Student: Which surface of the target does this nanobody cover? The target is a bacterial DNA-binding transcriptional regulator of the ArsR family.

Target sequence: MRRDVFQAIADPTRREIIDLLANNPLNLNAIADNFSISRPAISKQIKILTQCGLVTISRQGREHYCTANLQKFGEVSAWIEKYKVFWNLKLDALGDFLEKEAEINKNFTNKT

Starting nanobody: EVQLLESGGGEVQPGGSLRLSCAASGFTFSTYNMSWYRQAPGKQREWVSTISPYGKPWYAESVKGRFTISRDNAKNTLYLQMSSLRAEDTAVYYCATAVYSVEGGQYTFEQYWGQGTLVTVKP

The predicted pose of the binder on its target:
Amino acid sequence: MRRDVFQAIADPTRREIIDLLANNPLNLNAIADNFSISRPAISKQIKILTQCGLVTISRQGREHYCTANLQKFGEVSAWIEKYKVFWNLKLDALGDFLEKEAEINKNFTNKT
Amino acid sequence: EVQLLESGGGEVQPGGSLRLSCAASGFTFSTYNMSWYRQAPGKQREWVSTISPYGKPWYAESVKGRFTISRDNAKNTLYLQMSSLRAEDTAVYYCATAVYSVEGGQYTFEQYWGQGTLVTVKP
Repeated sequence: MRRDVFQAIADPTRREIIDLLANNPLNLNAIADNFSISRPAISKQIKILTQCGLVTISRQGREHYCTANLQKFGEVSAWIEKYKVFWNLKLDALGDFLEKEAEINKNFTNKT
Repeated sequence: EVQLLESGGGEVQPGGSLRLSCAASGFTFSTYNMSWYRQAPGKQREWVSTISPYGKPWYAESVKGRFTISRDNAKNTLYLQMSSLRAEDTAVYYCATAVYSVEGGQYTFEQYWGQGTLVTVKP
């Protein structure tokens, strides 16, 4: 449990593995089937995620299932909350400015 | 309370198509992964597909290229378009998600399932 959660989630492949596992325990083969990198490379990414506690491996007979431990995101969430107020104020001000610009253009664009 | 209500099941010939829907309520649908599972008679429930809040899909190998998962966050609805159906696709299909909350400073993680909708692919 000595690996830094922020370091572990900096990699886009590791973030996608976590997203896939979020409520979805899967064995290594099922995970690897959804990525273009090799099965040994996926196993290495799983090891990194396990070392920081973001993934837990459990045994079911001969199968090993990977489960996301979303409780570990508590420290990431706390870090983001410190800065969320600051960015919301900046985004609100930008949003007000952009709404004035959008009033000029609203008949021209089809937005989702 | 979290509710998941599947529909769209039925009987179909081999090679046919069906579209399943799942109406969701009681949680912020747009922020959670949504999944389809299935359970054939006498077998364990198996994962079929998952879609992220932003539309990234993942599939079990057995359904890749034949099934398409999608979601409409404005309507709180999950879909599964099934094509090229085979006899082995016969199963009850379940909509599923996991919702987490913080209780007493601990995250809890609860799995929710719909009642299921039966898909039968005739021999």

Tutor: It covers a helix bearing the target's Glu16, Asp19 and Leu20, the loop through Asn23 and Asn24, and helical patches at Asp33 and Asn34 and at Leu70 and Gln71. Numbering is sequential along each chain, without an antibody scheme. Every structure and outcome here is computed, and none has experimental confirmation.

Student: The binder's Thr50 hydrogen-bonds to target Asn24, while its Trp58 bonds to target Glu16 and also covers Asp19, Leu20 and Asn34. With p.Thr50Lys and p.Trp58Arg, both in CDR2, does the binder become less sticky?

Tutor: Yes, it is predicted to be less sticky than the start, and no reliable placement emerges. Long, charged side chains may fit poorly here despite the nearby acids, but either change could be responsible.

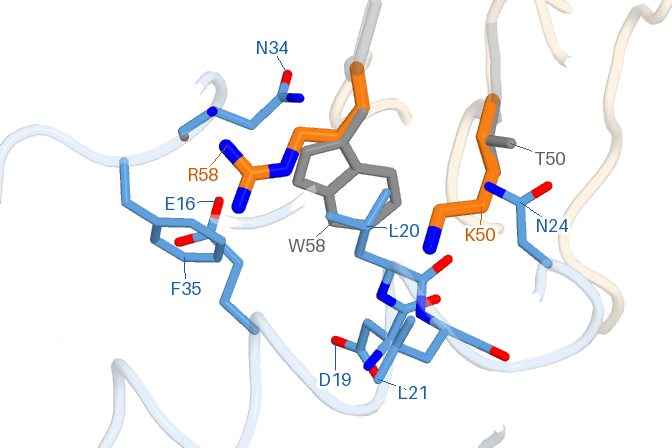
Changes p.Thr50Lys and p.Trp58Arg overlaid on the earlier pose, with old side chains gray, new ones orange and target residues, including Glu16, Asp19 and Asn24, blue. In every panel, a dashed line is a polar contact in that particular model; the description keeps to bonds found in a majority of the models.

Student: Binder Thr31 in CDR1 has no lasting contact, and Lys56 in CDR2 forms a salt bridge with target Glu16. Would p.Thr31Asp with p.Lys56Arg strengthen binding?

Tutor: No, predicted binding stays about the same, so neither is kept. Arginine preserves the bridge, presumably because it stays positive. Binder Phe109 gains contact with target Pro25, while binder Trp58 loses its hydrogen bond to Glu16.

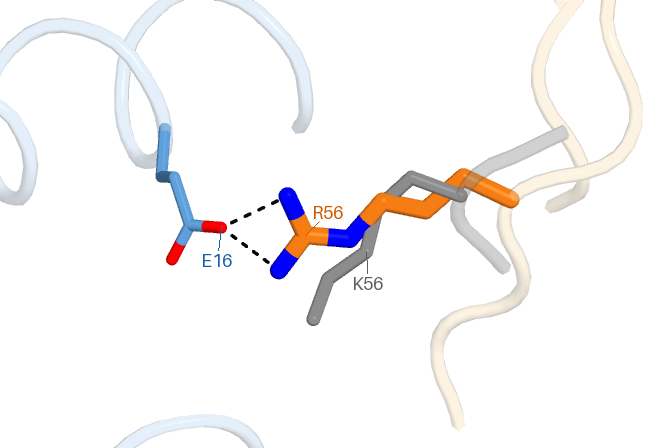
Change p.Lys56Arg beside target Glu16.

Student: Binder Thr97 in CDR3 only grazes target Asn23. Does p.Thr97Ile, together with p.Trp58Tyr over the target's Glu16 helix, leave binding intact?

Tutor: No, the pair impairs modelled binding and leaves the docking uncertain. Tyrosine's smaller ring may cover the helix less well, though isoleucine could share the blame.

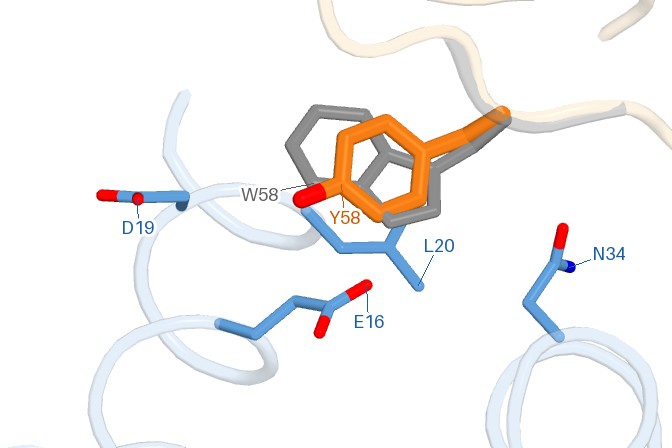
Change p.Trp58Tyr on the earlier pose, with target Glu16, Asp19, Leu20 and Asn34.

Student: Binder Tyr59 in CDR2 hydrogen-bonds through its backbone to target Asn34. Is the p.Tyr59Leu mutant less sticky?

Tutor: Yes, less sticky in the prediction, with no dependable arrangement. Leucine offers the same backbone, so the contacts don't explain this.

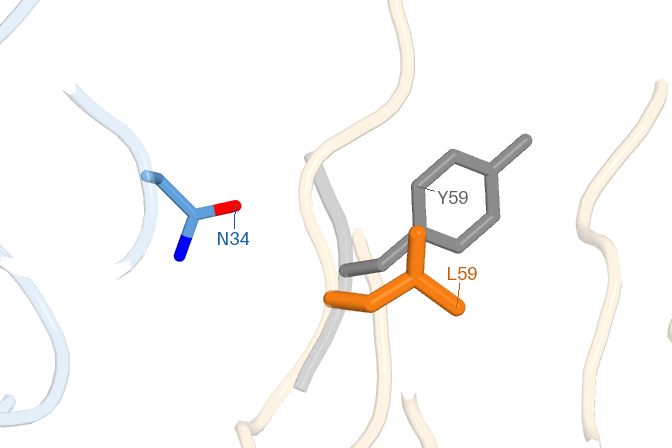
Change p.Tyr59Leu near target Asn34.

Student: If the binder carried p.Lys56Asp, at the salt bridge to target Glu16, would binding get stronger?

Tutor: No, it is expected to weaken instead, and the complex becomes uncertain. An acid facing Glu16 probably turns attraction into repulsion, which fits the tolerance for arginine.

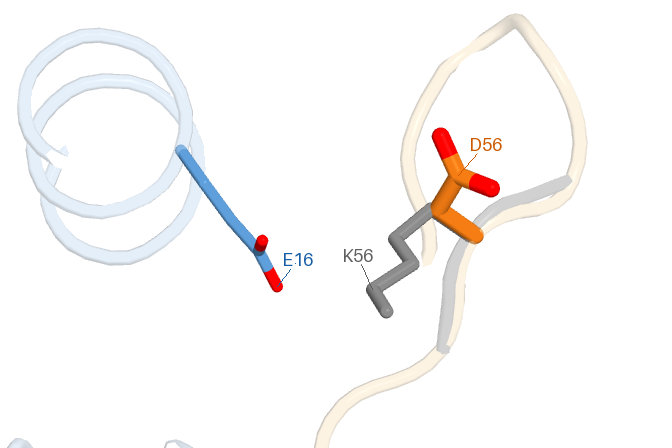
Change p.Lys56Asp on the earlier pose, with target Glu16.

Student: Does p.Trp58Pro, replacing the ring that lies across target Asp19 and Leu20, leave binding intact?

Tutor: No, computed binding suffers, and the binder finds no clear seat. Proline lacks the broad ring and its hydrogen-bond donor, and may also distort the backbone.

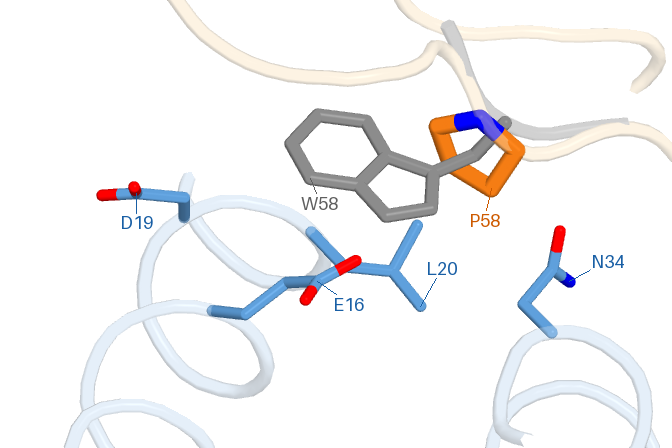
Change p.Trp58Pro on the earlier pose, with target Glu16, Asp19, Leu20 and Asn34.

Student: Back at the backbone bond to target Asn34, does p.Tyr59Ala make the binder less sticky?

Tutor: No, it is predicted to be about equally sticky, and is not kept. That bond survives, although binder Tyr107 loses its backbone bond to target Gln71. The ring at position 59 seems dispensable, which leaves the leucine result puzzling.

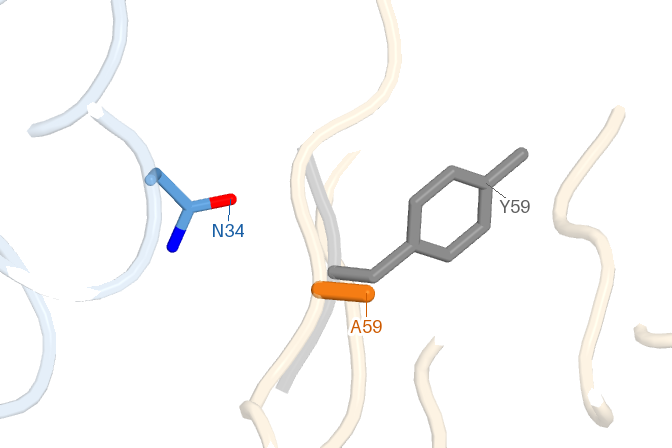
Change p.Tyr59Ala near target Asn34.

Student: Binder Asn33 in CDR1 hydrogen-bonds to the backbone of target Asp19. Would p.Asn33Tyr strengthen binding?

Tutor: No, modelled binding weakens, without a trustworthy placement. A short amide can sit close to the target's backbone, where tyrosine is probably too bulky.

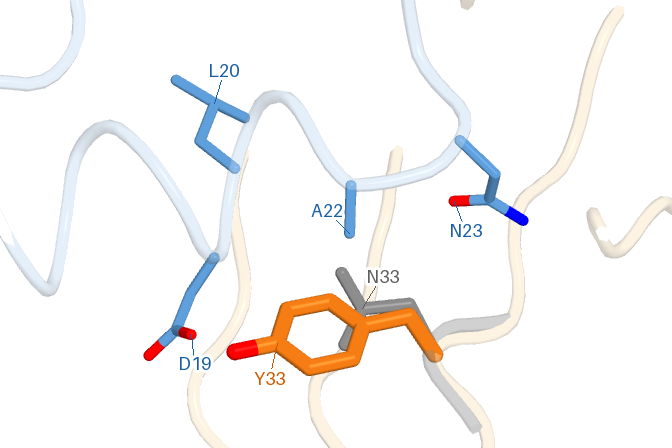
Change p.Asn33Tyr on the earlier pose, with target Asp19, Ala22 and Asn23.

Student: Does p.Thr97Asp, at the glancing contact with target Asn23, leave binding intact?

Tutor: No, it impairs predicted binding, and the geometry is unresolved. So faint a contact hardly explains that, though partly burying a charge might.

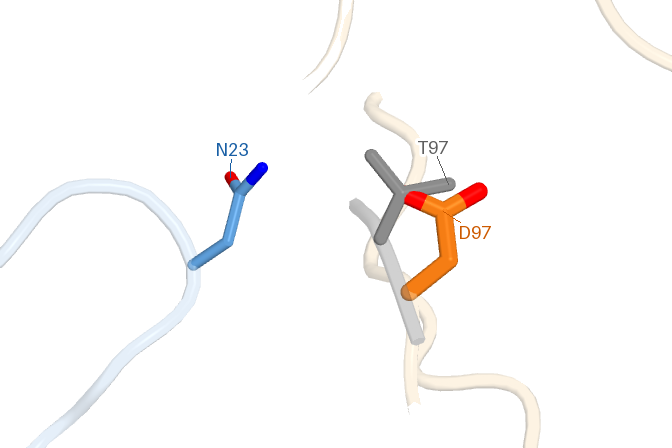
Change p.Thr97Asp near target Asn23.

Student: Binder Thr50 bonds to target Asn24, and the Tyr59 backbone to target Asn34. With p.Thr50Glu and p.Tyr59Phe, is the binder less sticky?

Tutor: Yes, it is computed to be less sticky, with no convincing fit. Both mutants with a charge at position 50 fare worse, suggesting that charge is unwelcome there, but each carries a second change.

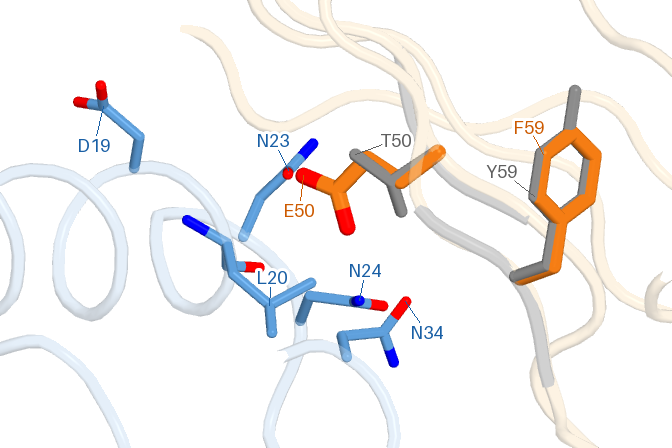
Changes p.Thr50Glu and p.Tyr59Phe on the earlier pose, with target Leu20, Asn24 and Asn34.

Student: Would p.Asn33Asp with p.Tyr59His, at the bonds to target Asp19 and Asn34 respectively, strengthen binding?

Tutor: No, expected binding weakens, and the orientation is doubtful. Aspartate cannot donate asparagine's hydrogen bond and may repel target Asp19, though histidine could contribute too.

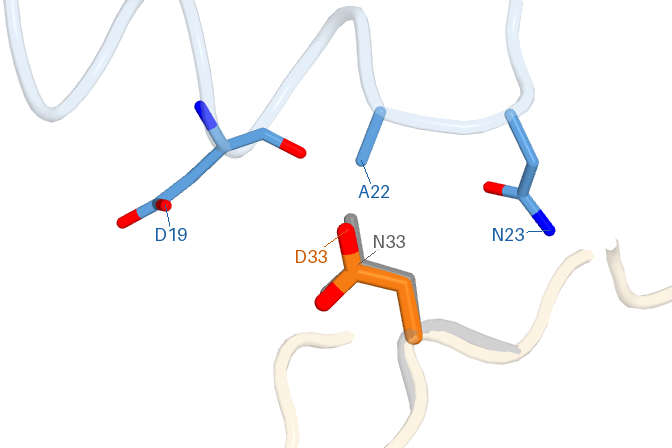
Change p.Asn33Asp on the earlier pose, with target Asp19, Ala22 and Asn23.

Student: Binder Phe109 in CDR3 rests against target Asn23. Does p.Phe109Gln leave binding intact?

Tutor: Yes, and it improves predicted binding, making this the best design so far. Gln109 brushes target Thr67 and Ala68, while binder Tyr100 now lies against target Asn23 and bonds to its backbone. Removing the phenyl ring may let CDR3 settle more snugly around this polar loop.

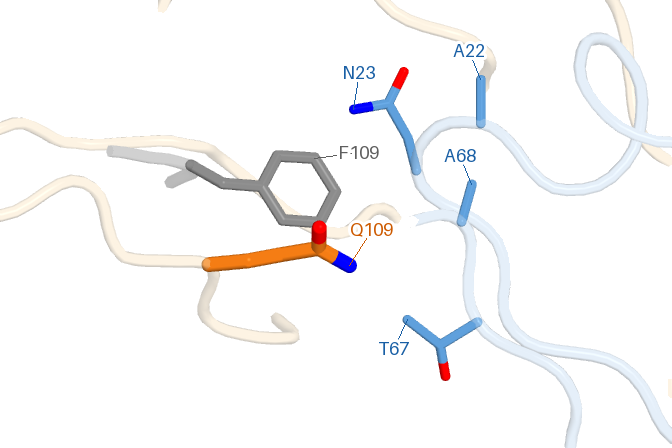
Change p.Phe109Gln with target Ala22, Asn23, Thr67 and Ala68.

Student: Building on that design, do p.Tyr59Gly and p.Thr97Asn, at the backbone bond to target Asn34 and the light touch on target Asn23, make it less sticky?

Tutor: Yes, less sticky by prediction. Both contacts persist, but binder Tyr37 loses its bond to the backbone of target Pro25. Glycine might loosen the fold, or asparagine shift its neighbors; their effects aren't separated.

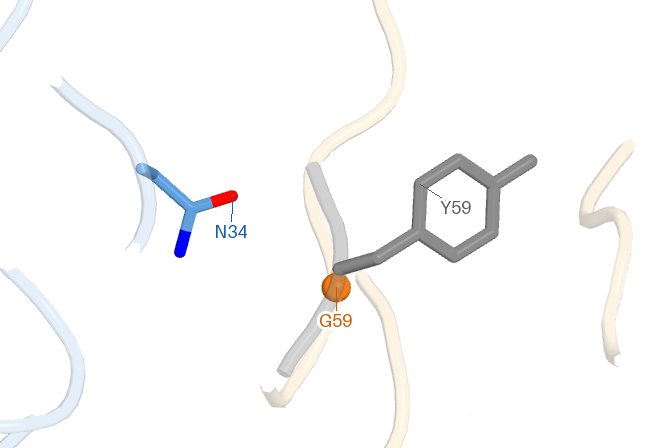
Change p.Tyr59Gly near target Asn34.

Student: Binder Thr31 has no stable partner on the target. Would adding only p.Thr31Asp strengthen binding?

Tutor: No, modelled binding weakens. Asp31 finds no partner either. Binder Tyr100 gains a bond to the backbone of target Ala22, but binder Tyr32 lets go of target Asn23, and binder Asn33 of Ala22. CDR1 seems to shift indirectly. The earlier neutral result came with Arg56 and Phe109 in the binder, so context may matter.

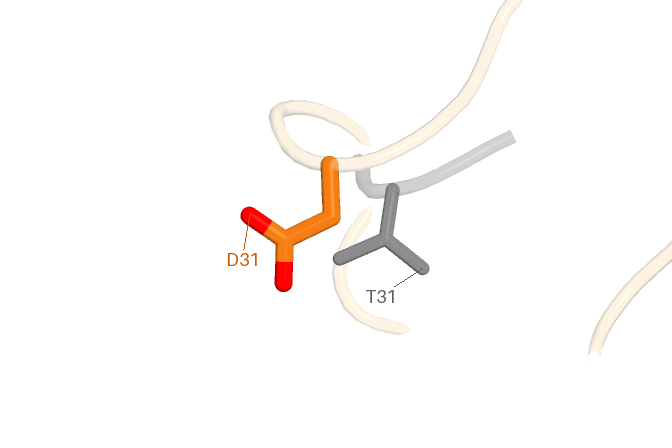
Change p.Thr31Asp, with no target residue near enough to draw.

Student: Binder Thr50 bonds to target Asn24, while Val102 in CDR3 makes no consistent contact. Do p.Thr50Val and p.Val102Thr leave binding intact?

Tutor: Yes, and computed binding improves, so both join the best design so far. Val50 nestles against target Asn24, which now hydrogen-bonds to binder Trp47, and Thr102 still has no regular partner. Valine keeps threonine's size and branching, so shape may matter more than the hydroxyl, though neither change is tested alone.

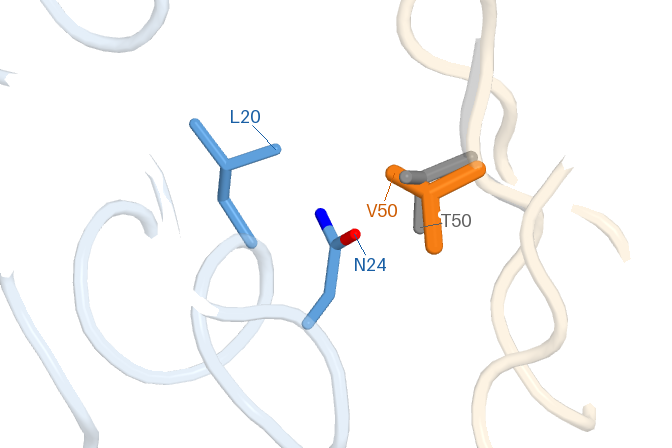
Change p.Thr50Val with target Leu20 and Asn24.

Student: In this design's CDR1, Tyr32 leans on target Asn23 and Ser35 hydrogen-bonds to target Asn24. With p.Tyr32Trp and p.Ser35Ala, is the binder less sticky?

Tutor: Yes, far less sticky in the prediction, with no credible docking. Alanine removes the bonding hydroxyl and tryptophan may crowd the loop; either could account for it.

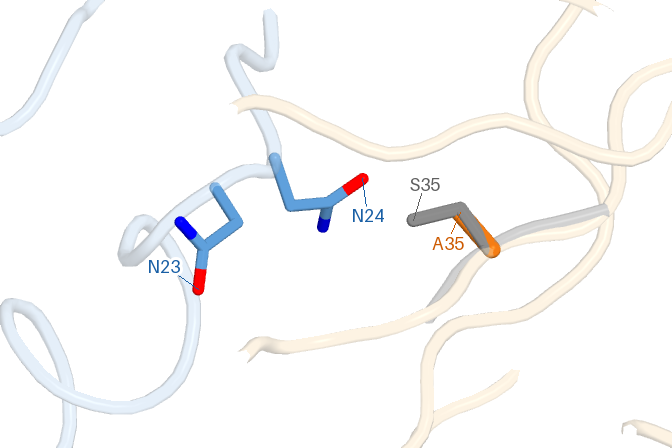
Change p.Ser35Ala on the earlier pose, with target Asn23 and Asn24.

Student: Would p.Ser35Leu alone, at that same bond to target Asn24, strengthen binding?

Tutor: No, predicted binding weakens sharply, and the placement is unreliable. Leucine adds bulk and cannot make the bond, suggesting that this spot needs something small and polar.

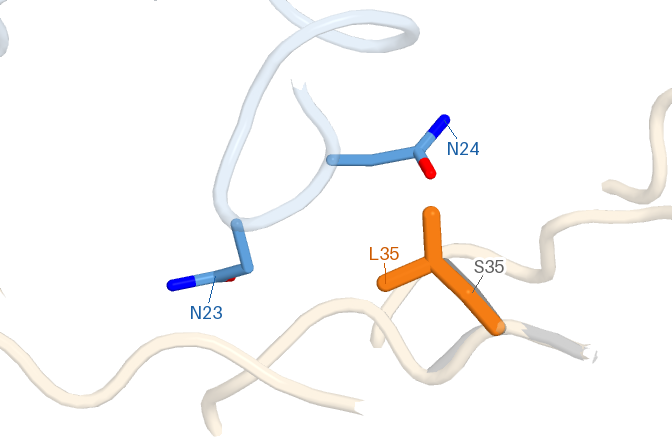
Change p.Ser35Leu on the earlier pose, with target Asn23 and Asn24.

Student: Binder Asn33 now bonds to the backbones of target Asp19 and Ala22 and also holds Asn23. Binder Tyr107 in CDR3 rests on target Gln71. Do p.Asn33Asp and p.Tyr107Lys leave binding intact?

Tutor: No, they severely impair modelled binding, leaving no well-defined complex. As before, aspartate probably suits backbone carbonyls poorly, although lysine's share is unknown.

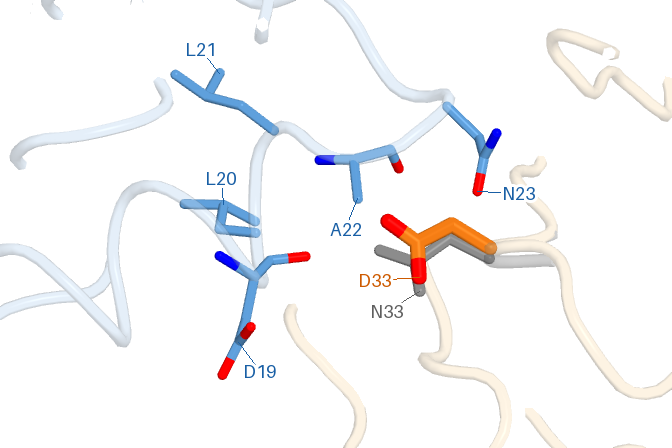
Change p.Asn33Asp on the earlier pose, with target Asp19 through Asn23.

Student: Binder Ser52 in CDR2 has no sustained contact, and Tyr107 still lies against target Gln71. With p.Ser52Asn and p.Tyr107Thr, is the binder less sticky?

Tutor: No, it is predicted to be stickier, and both are kept. Asn52 touches and hydrogen-bonds to target Asp19. Thr107 only skims Gln71, and binder Tyr100 loses a bond to target Asn23. Asparagine's longer reach plausibly outweighs those losses, but the credit belongs to the pair.

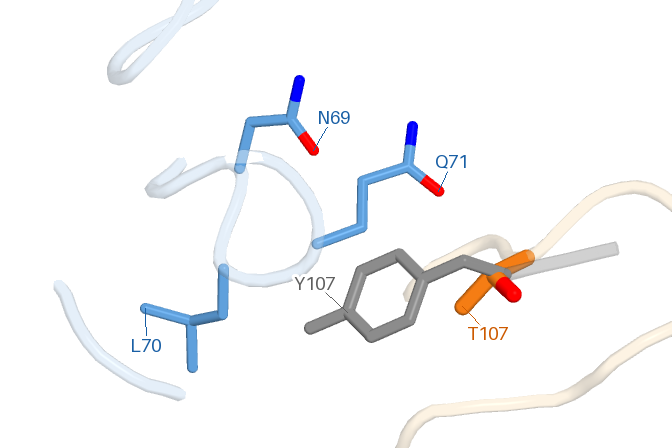
Change p.Tyr107Thr with target Asn69, Leu70 and Gln71.

Student: Which design is best overall?

Tutor: That one, carrying p.Thr50Val, p.Ser52Asn, p.Val102Thr, p.Tyr107Thr and p.Phe109Gln. Its predicted binding is far better than the start's, with moderate confidence in the interface.

Final sequence: EVQLLESGGGEVQPGGSLRLSCAASGFTFSTYNMSWYRQAPGKQREWVSVINPYGKPWYAESVKGRFTISRDNAKNTLYLQMSSLRAEDTAVYYCATAVYSTEGGQTTQEQYWGQGTLVTVKP

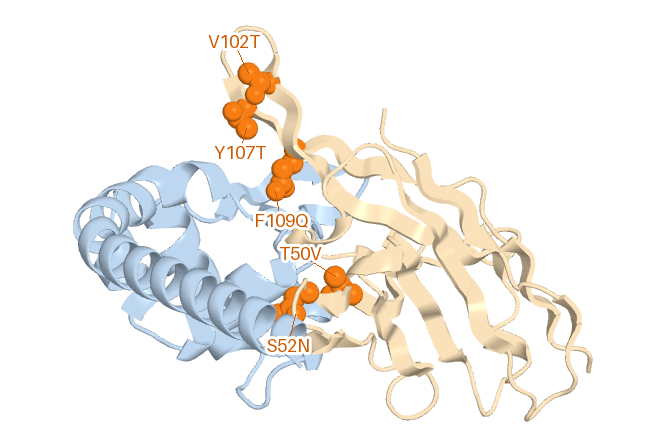
The whole final complex, with the target pale blue, the binder pale orange and side chains that differ from the start as orange spheres.

Student: So what does this target want from a binder?

Tutor: At the target's acidic helix, the predictions favor a positive side chain at binder position 56 facing Glu16, and a broad tryptophan at 58 spanning Glu16, Asp19 and Leu20. An asparagine at 52, donating a hydrogen bond to target Asp19, probably helps.

Around the target's loop from Ala22 to Pro25, they favor compact binder residues: Asn33 to bond with the backbone, Ser35 to bond with target Asn24, and a small uncharged residue such as valine at 50. In CDR3, Ala98 hugs that loop, Tyr100 holds target Leu70, and glutamine, beside target Thr67, is preferred to phenylalanine at 109. Binder position 59 bonds through its backbone, yet does not accept every side chain.

The predictions argue against aspartate at binder positions 56 and 97, and probably at 31 and 33, against bulk at 33 or 35, and against giving up Trp58. Less certainly, they also disfavor a charge of either sign at 50.